Student: What is the target, and where does the binder sit on it?

Tutor: It is a dUTP diphosphatase from the Terrabacteria group, possibly just one domain of the enzyme. The site spans a helix, two strands and nearby loops.

Student: Here is the target sequence: MRGFEKAKDYEELNIELPKRGTRRSAGYDFALIEETIIPAGKIVWGKTGLKAYMTDDEVLFIYPRSSLARKRGLMLSNNVGVVDSDYYGNPDNDGHIMISLYNFTDKEVVLPKGERVAQGIFQKYLIVTDEEEILKERLGGFGSTGN

And here is the starting minibinder, 63 residues long: SDEEQFEEAIARVKEKKEIILSQGLTREEIREIFEELIKEFSSPMAINFLRAYSAYAVENFAR

In silico complex, binder last:
Amino acid sequence: MRGFEKAKDYEELNIELPKRGTRRSAGYDFALIEETIIPAGKIVWGKTGLKAYMTDDEVLFIYPRSSLARKRGLMLSNNVGVVDSDYYGNPDNDGHIMISLYNFTDKEVVLPKGERVAQGIFQKYLIVTDEEEILKERLGGFGSTGN
Amino acid sequence: SDEEQFEEAIARVKEKKEIILSQGLTREEIREIFEELIKEFSSPMAINFLRAYSAYAVENFAR
Repeated sequence: MRGFEKAKDYEELNIELPKRGTRRSAGYDFALIEETIIPAGKIVWGKTGLKAYMTDDEVLFIYPRSSLARKRGLMLSNNVGVVDSDYYGNPDNDGHIMISLYNFTDKEVVLPKGERVAQGIFQKYLIVTDEEEILKERLGGFGSTGN
Repeated sequence: SDEEQFEEAIARVKEKKEIILSQGLTREEIREIFEELIKEFSSPMAINFLRAYSAYAVENFAR
């Protein structure tokens, strides 16, 4: 059971769910939902308007598309994005997938709405054999104060 | 550290850009510059950046 949904704040937008480029390619293309301006030497988080669901033993890796650096002078600031299964429904942003775009050029880059900037690949993952119990979820693990 | 190498790589590409543009280098010459520069680094962050920058420089700065 895995797939994509519109994140809560973006349900009113006409967002096309990610598709693979061909029936045998692994990557699902992510497009920007709005014009995104990345100043020279800066990092901007591009909005996809989407969240992903998957089983507990799966992860979604986010990679750049090959043209991102070559044509646009951008890279993912974290090299590879890691979307954990428990990010879905995150209380801060509902699990909204954003693309961290670093502009390594000396010029402003303007990406139009709908530009595909990244691709996601679902994979199964393994854990260590004798793992100690993990006592905290990522969310809510920081005390009870709220905010 | 990974961050130190990344900052160094950023400085090094600025130097290489000046050389590339001032000498009017070809695609092959630009590739060679970055292939040699990458060998000076071990940080995945720096190497990944240099590969991305190389692709950009070949596409946009070549004679």

Tutor: The binder faces the site mainly with its third helix. All structures and binding changes here are computed by a structure prediction model, not measured. Each candidate is compared with the parent sequence, meaning the best design up to that point.

Student: Were the binder to carry F49L, how would it fare against the target?

Tutor: Likely better than the starting design. Leu49, on the third helix, rests against the target's Met75 and Phe104 just as phenylalanine does, and the binder's Met45 gains contact with target Asn79. The smaller leucine may fit this hydrophobic patch more comfortably. F49L enters the parent sequence.

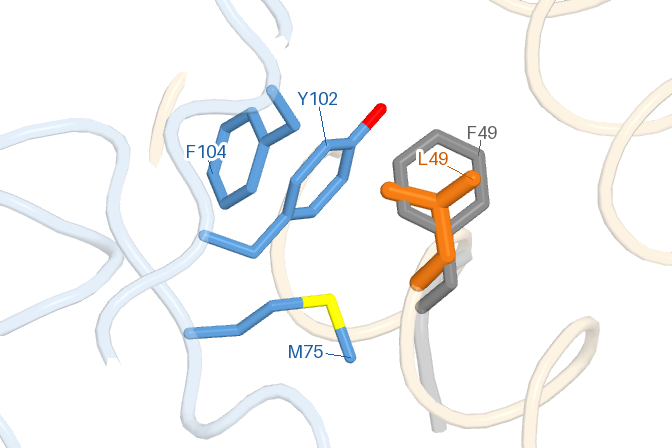
F49L near target Met75, Tyr102 and Phe104, with the old side chain gray, the new one orange and target residues blue. Only one of the repeated predictions is pictured each time, with dashes for its possible hydrogen bonds; a bond that most other predictions lack is treated as absent in the text.

Student: Is N48Q+E59V predicted to strengthen or weaken binding?

Tutor: It is predicted to weaken it. The binder's Asn48 hydrogen-bonds to target Asn79, whereas Gln48 touches Met75 instead. Val59 still lies against the target's Arg70 but cannot form the salt bridge that Glu59 makes. Either polar loss could be responsible, and neither substitution is kept.

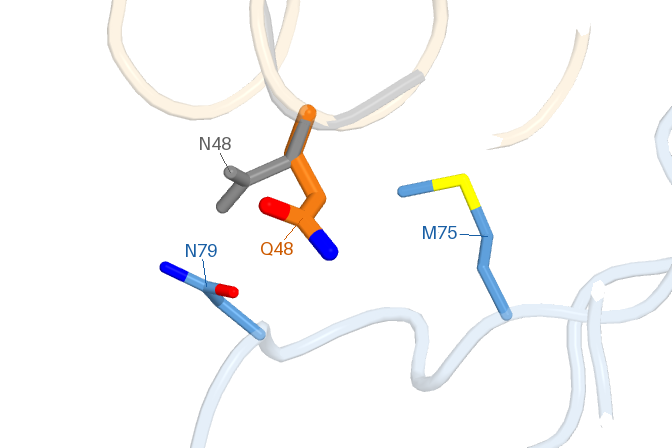
N48Q beside target Met75 and Asn79.

Student: Is N48T a gain-of-affinity substitution?

Tutor: No, predicted affinity is about unchanged. Threonine's hydroxyl can preserve the hydrogen bond to target Asn79, and the residue also touches Met75. That extra contact brings no evident benefit, so the parent sequence stays.

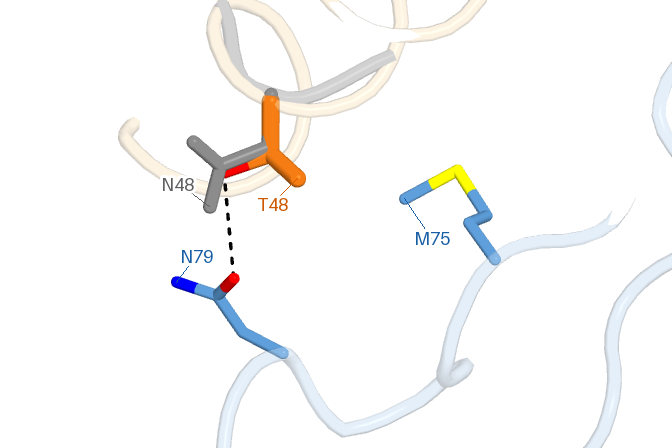
N48T with target Met75 and Asn79.

Student: How does N48T+N60H alter the way the binder recognises the target?

Tutor: Predicted recognition improves. Near the end of the third helix, Asn60 hydrogen-bonds to the backbone of target Arg70, while His60 reaches the backbones of both Arg70 and Lys71. The binder's Tyr56 picks up target Arg72, and Thr48 here touches only Met75. Since N48T alone is neutral, the histidine probably supplies the gain. Both substitutions are carried forward.

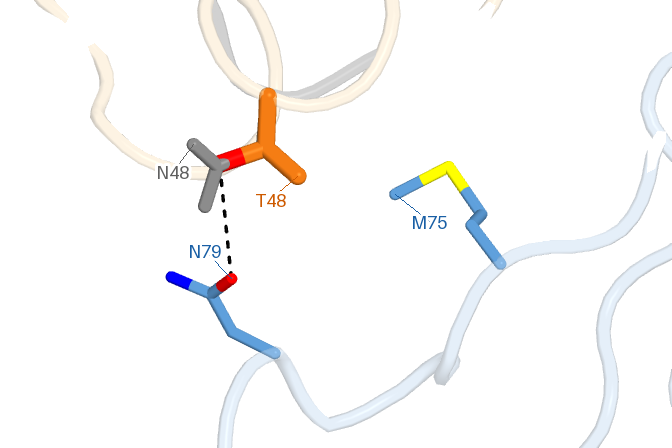
N48T from this pair, near target Met75 and Asn79.

Student: Is S43A+M45L expected to increase affinity?

Tutor: Yes, an increase is expected. Binder position 43, in a loop, has no steady target contact as serine or alanine. Met45 lies against target Asn79; Leu45 adds Met75, and the binder's Thr48 regains Asn79. Fuller packing around Met75 is a plausible cause, though S43A could help indirectly. Both join the parent sequence.

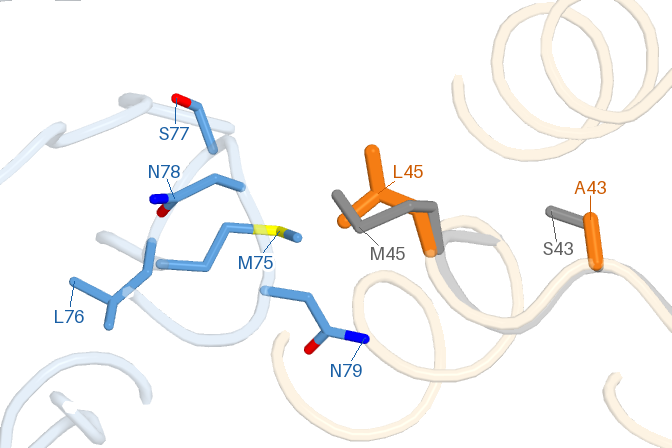
M45L and S43A, with the target stretch from Met75 to Asn79.

Student: What happens to binding in the L45I+L49F candidate?

Tutor: It likely falls sharply. Ile45 only grazes the target's Ser77 and Asn79, and both it and the binder's Thr48 lose Met75. Phe49 adds target Tyr102 to Met75 and Phe104, yet this reverses an earlier favorable change. Isoleucine branches closer to the backbone than leucine, which may also spoil the fit. The parent sequence keeps both leucines.

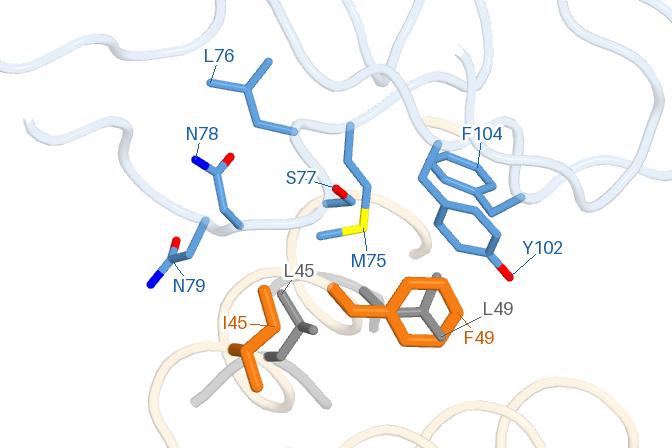
L49F and L45I among target Met75, Ser77, Asn79, Tyr102 and Phe104.

Student: How would a binder carrying T48Q compare with the parent sequence?

Tutor: Likely far worse. Thr48 nestles against target Met75 and Asn79, hydrogen-bonding to the latter. With glutamine, the model cannot place the binder reliably, so there are no new contacts to interpret. Asparagine and threonine both work here, suggesting that glutamine is too long. Threonine stays.

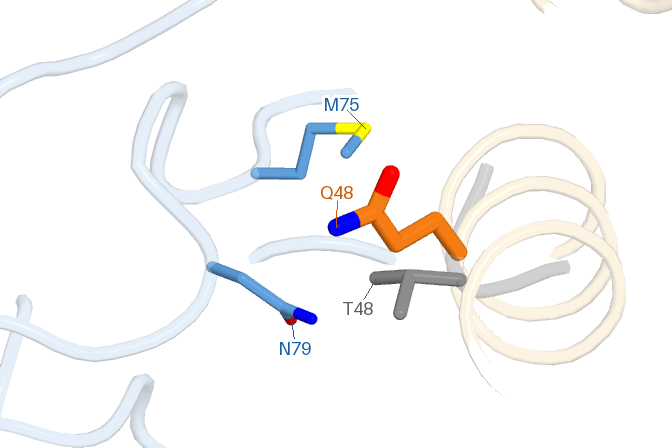
T48Q laid onto the parent's pose, beside target Met75 and Asn79.

Student: Does the prediction have Y56R strengthening or weakening binding?

Tutor: Weakening it greatly. The binder's Tyr56 covers target Gly73, Phe104 and Thr105, and the arginine candidate has no dependable bound position. A flat ring probably suits that surface better than a flexible, positive side chain, especially near the target's own Arg70 and Arg72. Tyrosine is retained.

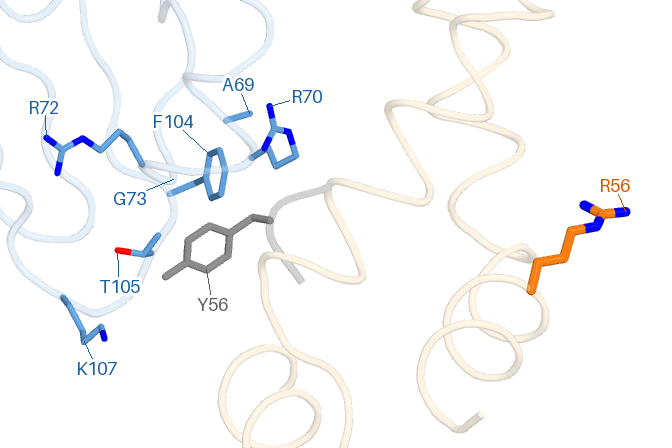
Y56R overlaid on the parent's pose, near target Arg70, Arg72, Gly73, Phe104 and Thr105.

Student: Does F6Y+A52V bring a gain in affinity?

Tutor: No, predicted affinity drops steeply, and the binder's placement becomes uncertain. In the parent sequence, Phe6 on the first helix meets target Tyr102, and Ala52 on the third sits against Phe104. Valine may crowd that contact, or the added hydroxyl at position 6 may be unwelcome. The pair is dropped.

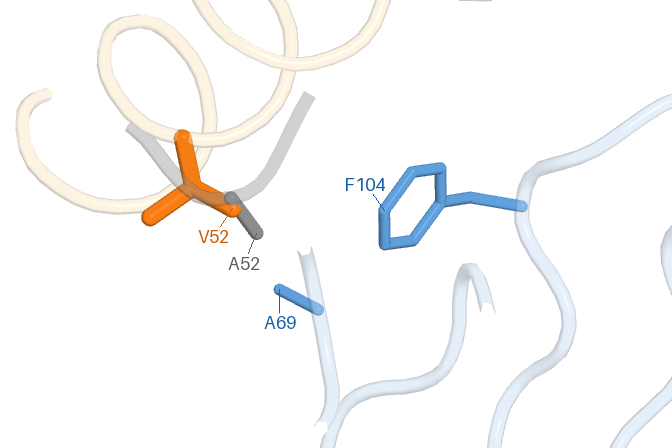
A52V beside target Ala69 and Phe104.

Student: What does K17N+L49W do to recognition of the target?

Tutor: Predicted recognition worsens greatly, with no trustworthy arrangement of the complex. Lys17, on the binder's first helix, forms a salt bridge with target Asp106 that neutral asparagine cannot make. Tryptophan may also be too large for Leu49's place against Met75 and Phe104. The two effects cannot be separated, and neither substitution is kept.

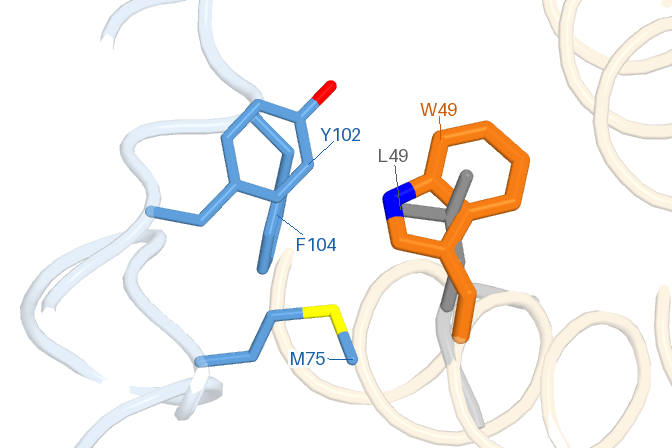
L49W near target Met75, Tyr102 and Phe104.

Student: Should we expect higher affinity from Y53R+H60R?

Tutor: No, a large decrease is expected, and the model finds no convincing way to dock it. The binder gives up Tyr53, which leans on target Phe104, and His60, which bonds to the Arg70 backbone. Losing the aromatic contact may hurt, as may adding positive charge near the target's Arg70, Lys71 and Arg72. The parent sequence stands.

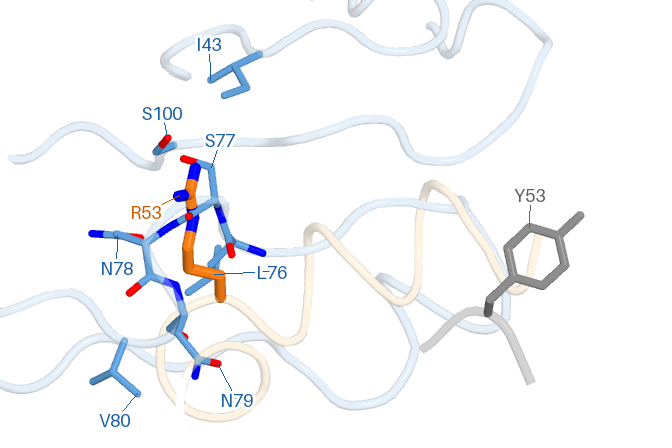
Y53R laid onto the parent's pose, with target residues including Leu76, Ser77 and Asn79.

Student: Where does binding go with A52L+E59M?

Tutor: It likely goes far down, and the binding mode is unresolved. Leucine needs much more room than Ala52 occupies against target Phe104, while methionine removes Glu59's negative charge beside Arg70. Crowding would fit the A52V candidate too, but both come with a second change. This pair is set aside.

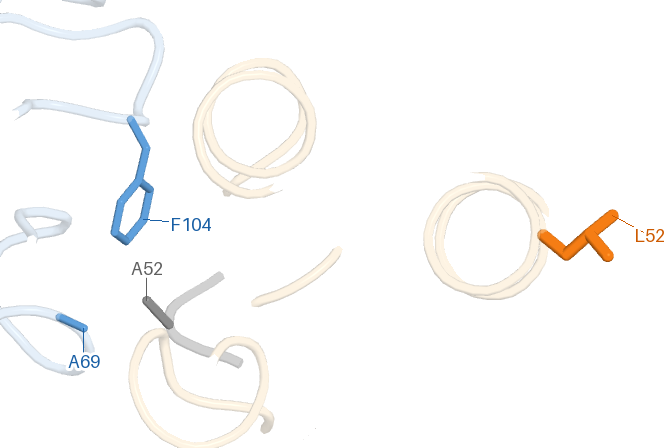
A52L superimposed on the parent's pose, beside target Ala69 and Phe104.

Student: With L49M, how would the binder fare?

Tutor: Likely worse than the parent sequence. Met49 touches the same target residues as leucine, Met75 and Phe104, so the contacts alone do not explain it. Perhaps the more flexible chain fills the space less snugly. Leucine remains.

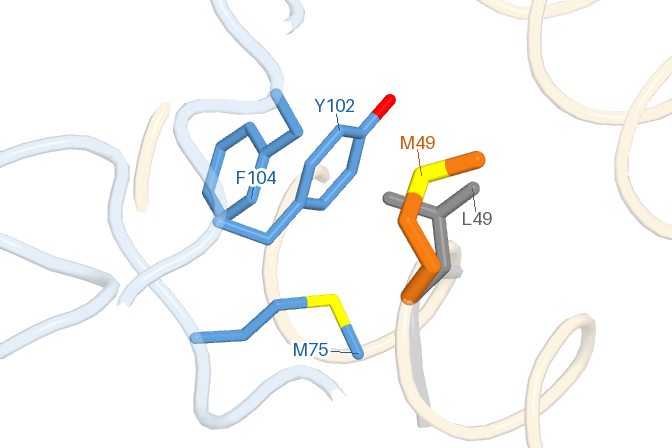
L49M with target Met75, Tyr102 and Phe104.

Student: Is the T48V+H60R candidate predicted to bind more strongly or more weakly?

Tutor: More weakly, by the prediction. Valine has threonine's shape without its hydroxyl; it keeps target Met75 but loses Asn79 and the hydrogen bond. The binder's Leu45 also slips off Met75, and Arg60 bonds to the backbone of target Lys71 in place of Arg70. Neither change is adopted. Still, the complex holds its shape with Arg60, hinting that Y53R is the more disruptive half of Y53R+H60R.

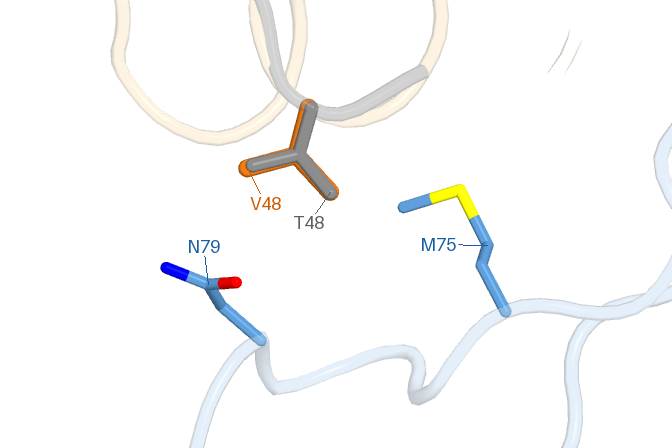
T48V beside target Met75 and Asn79.

Student: Is A52E+Y53L a gain-of-affinity pair?

Tutor: No, it greatly reduces predicted affinity and leaves the binder without a credible placement. Both original residues touch target Phe104. Glutamate would press a larger, charged group against that nonpolar ring, and leucine lacks tyrosine's broad face. Either could be costly, and both are discarded.

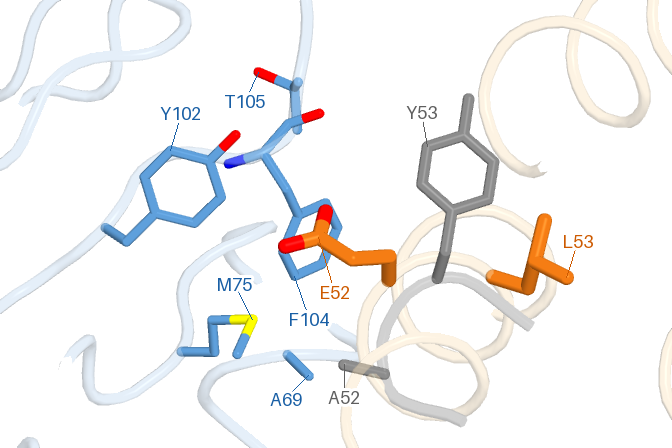
A52E and Y53L laid onto the parent's pose, near target Ala69, Met75, Tyr102 and Phe104.

Student: How does P44V+A55Q change recognition?

Tutor: It becomes much worse in the prediction, which settles on no reliable complex. The binder's Pro44 only brushes target Asn79, but proline may help define the start of the third helix. Ala55 lies against target Arg70, where glutamine might not fit. The cause stays open, and the parent sequence is unchanged.

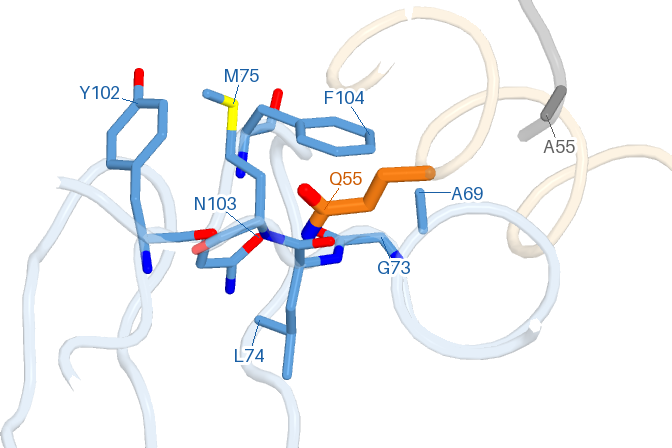
A55Q overlaid on the parent's pose, near target Ala69, Gly73, Met75 and Phe104.

Student: Is Y53Q expected to raise affinity?

Tutor: No, a large decrease is expected, with the binder's position again in doubt. This single substitution isolates Tyr53, whose ring rests on target Phe104. Together with the arginine and leucine candidates, it suggests that the ring matters, whether for that contact or for supporting the binder's own fold. Tyrosine stays.

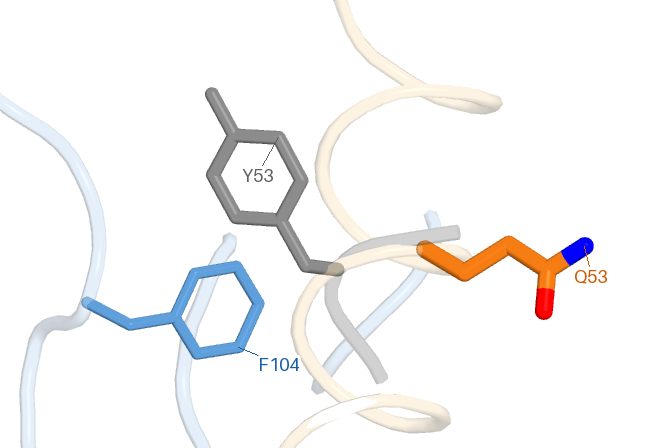
Y53Q laid onto the parent's pose, beside target Phe104.

Student: What happens to binding with F6L+L45Q?

Tutor: It likely drops a long way. Leu6 loses Phe6's contact with target Tyr102 and finds no lasting replacement. Gln45 leaves Met75 and merely skims Ser77 and Asn79, much as Ile45 does, and the binder's Thr48 loses its hydrogen bond to Asn79. Packing suffers in two places, so neither substitution takes sole blame, and neither is kept.

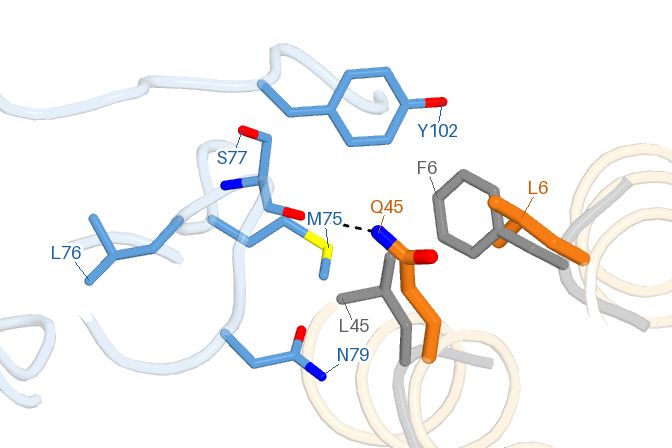
L45Q and F6L with target Met75, Ser77, Asn79 and Tyr102.

Student: Which design comes out best overall?

Tutor: The one carrying S43A+M45L+N48T+F49L+N60H. Its interface is modelled with confidence, and it is predicted to bind far better than the starting design. Its sequence is: SDEEQFEEAIARVKEKKEIILSQGLTREEIREIFEELIKEFSAPLAITLLRAYSAYAVEHFAR

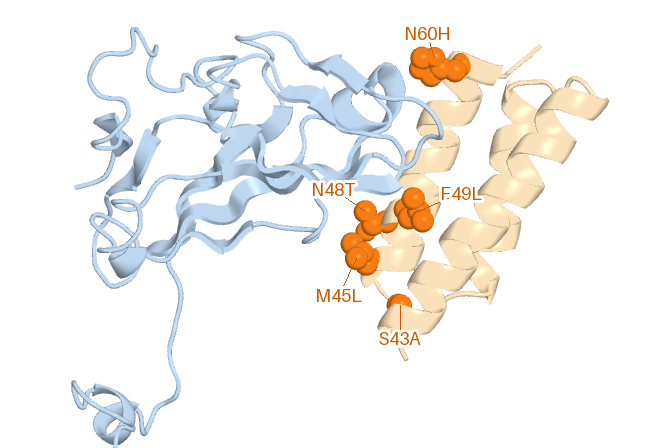
The whole final complex, with the target pale blue, the binder pale orange and the side chains that differ from the start as orange spheres.

Student: So what does this target want from a binder?

Tutor: The predictions favor close hydrophobic packing over the target's Met75 and Phe104. On the binder, that means leucines at 45 and 49, tyrosines at 53 and 56, and probably a small alanine at 52. Around this core, they favor a short polar residue at 48, threonine or asparagine, that can bond to target Asn79, and histidine at 60 for the backbone of target Arg70.

The best design also keeps Phe6 against target Tyr102, Lys17 paired with Asp106, and Ala55 and Glu59 against Arg70. Those positions change only in pairs, so their individual importance is less certain.

The predictions argue against glutamine at 48, phenylalanine or methionine at 49, and trading either tyrosine for a flexible polar or charged side chain. More tentatively, they discourage extra bulk at 49, 52 or 55, and anything at 45 that gives up the target's Met75.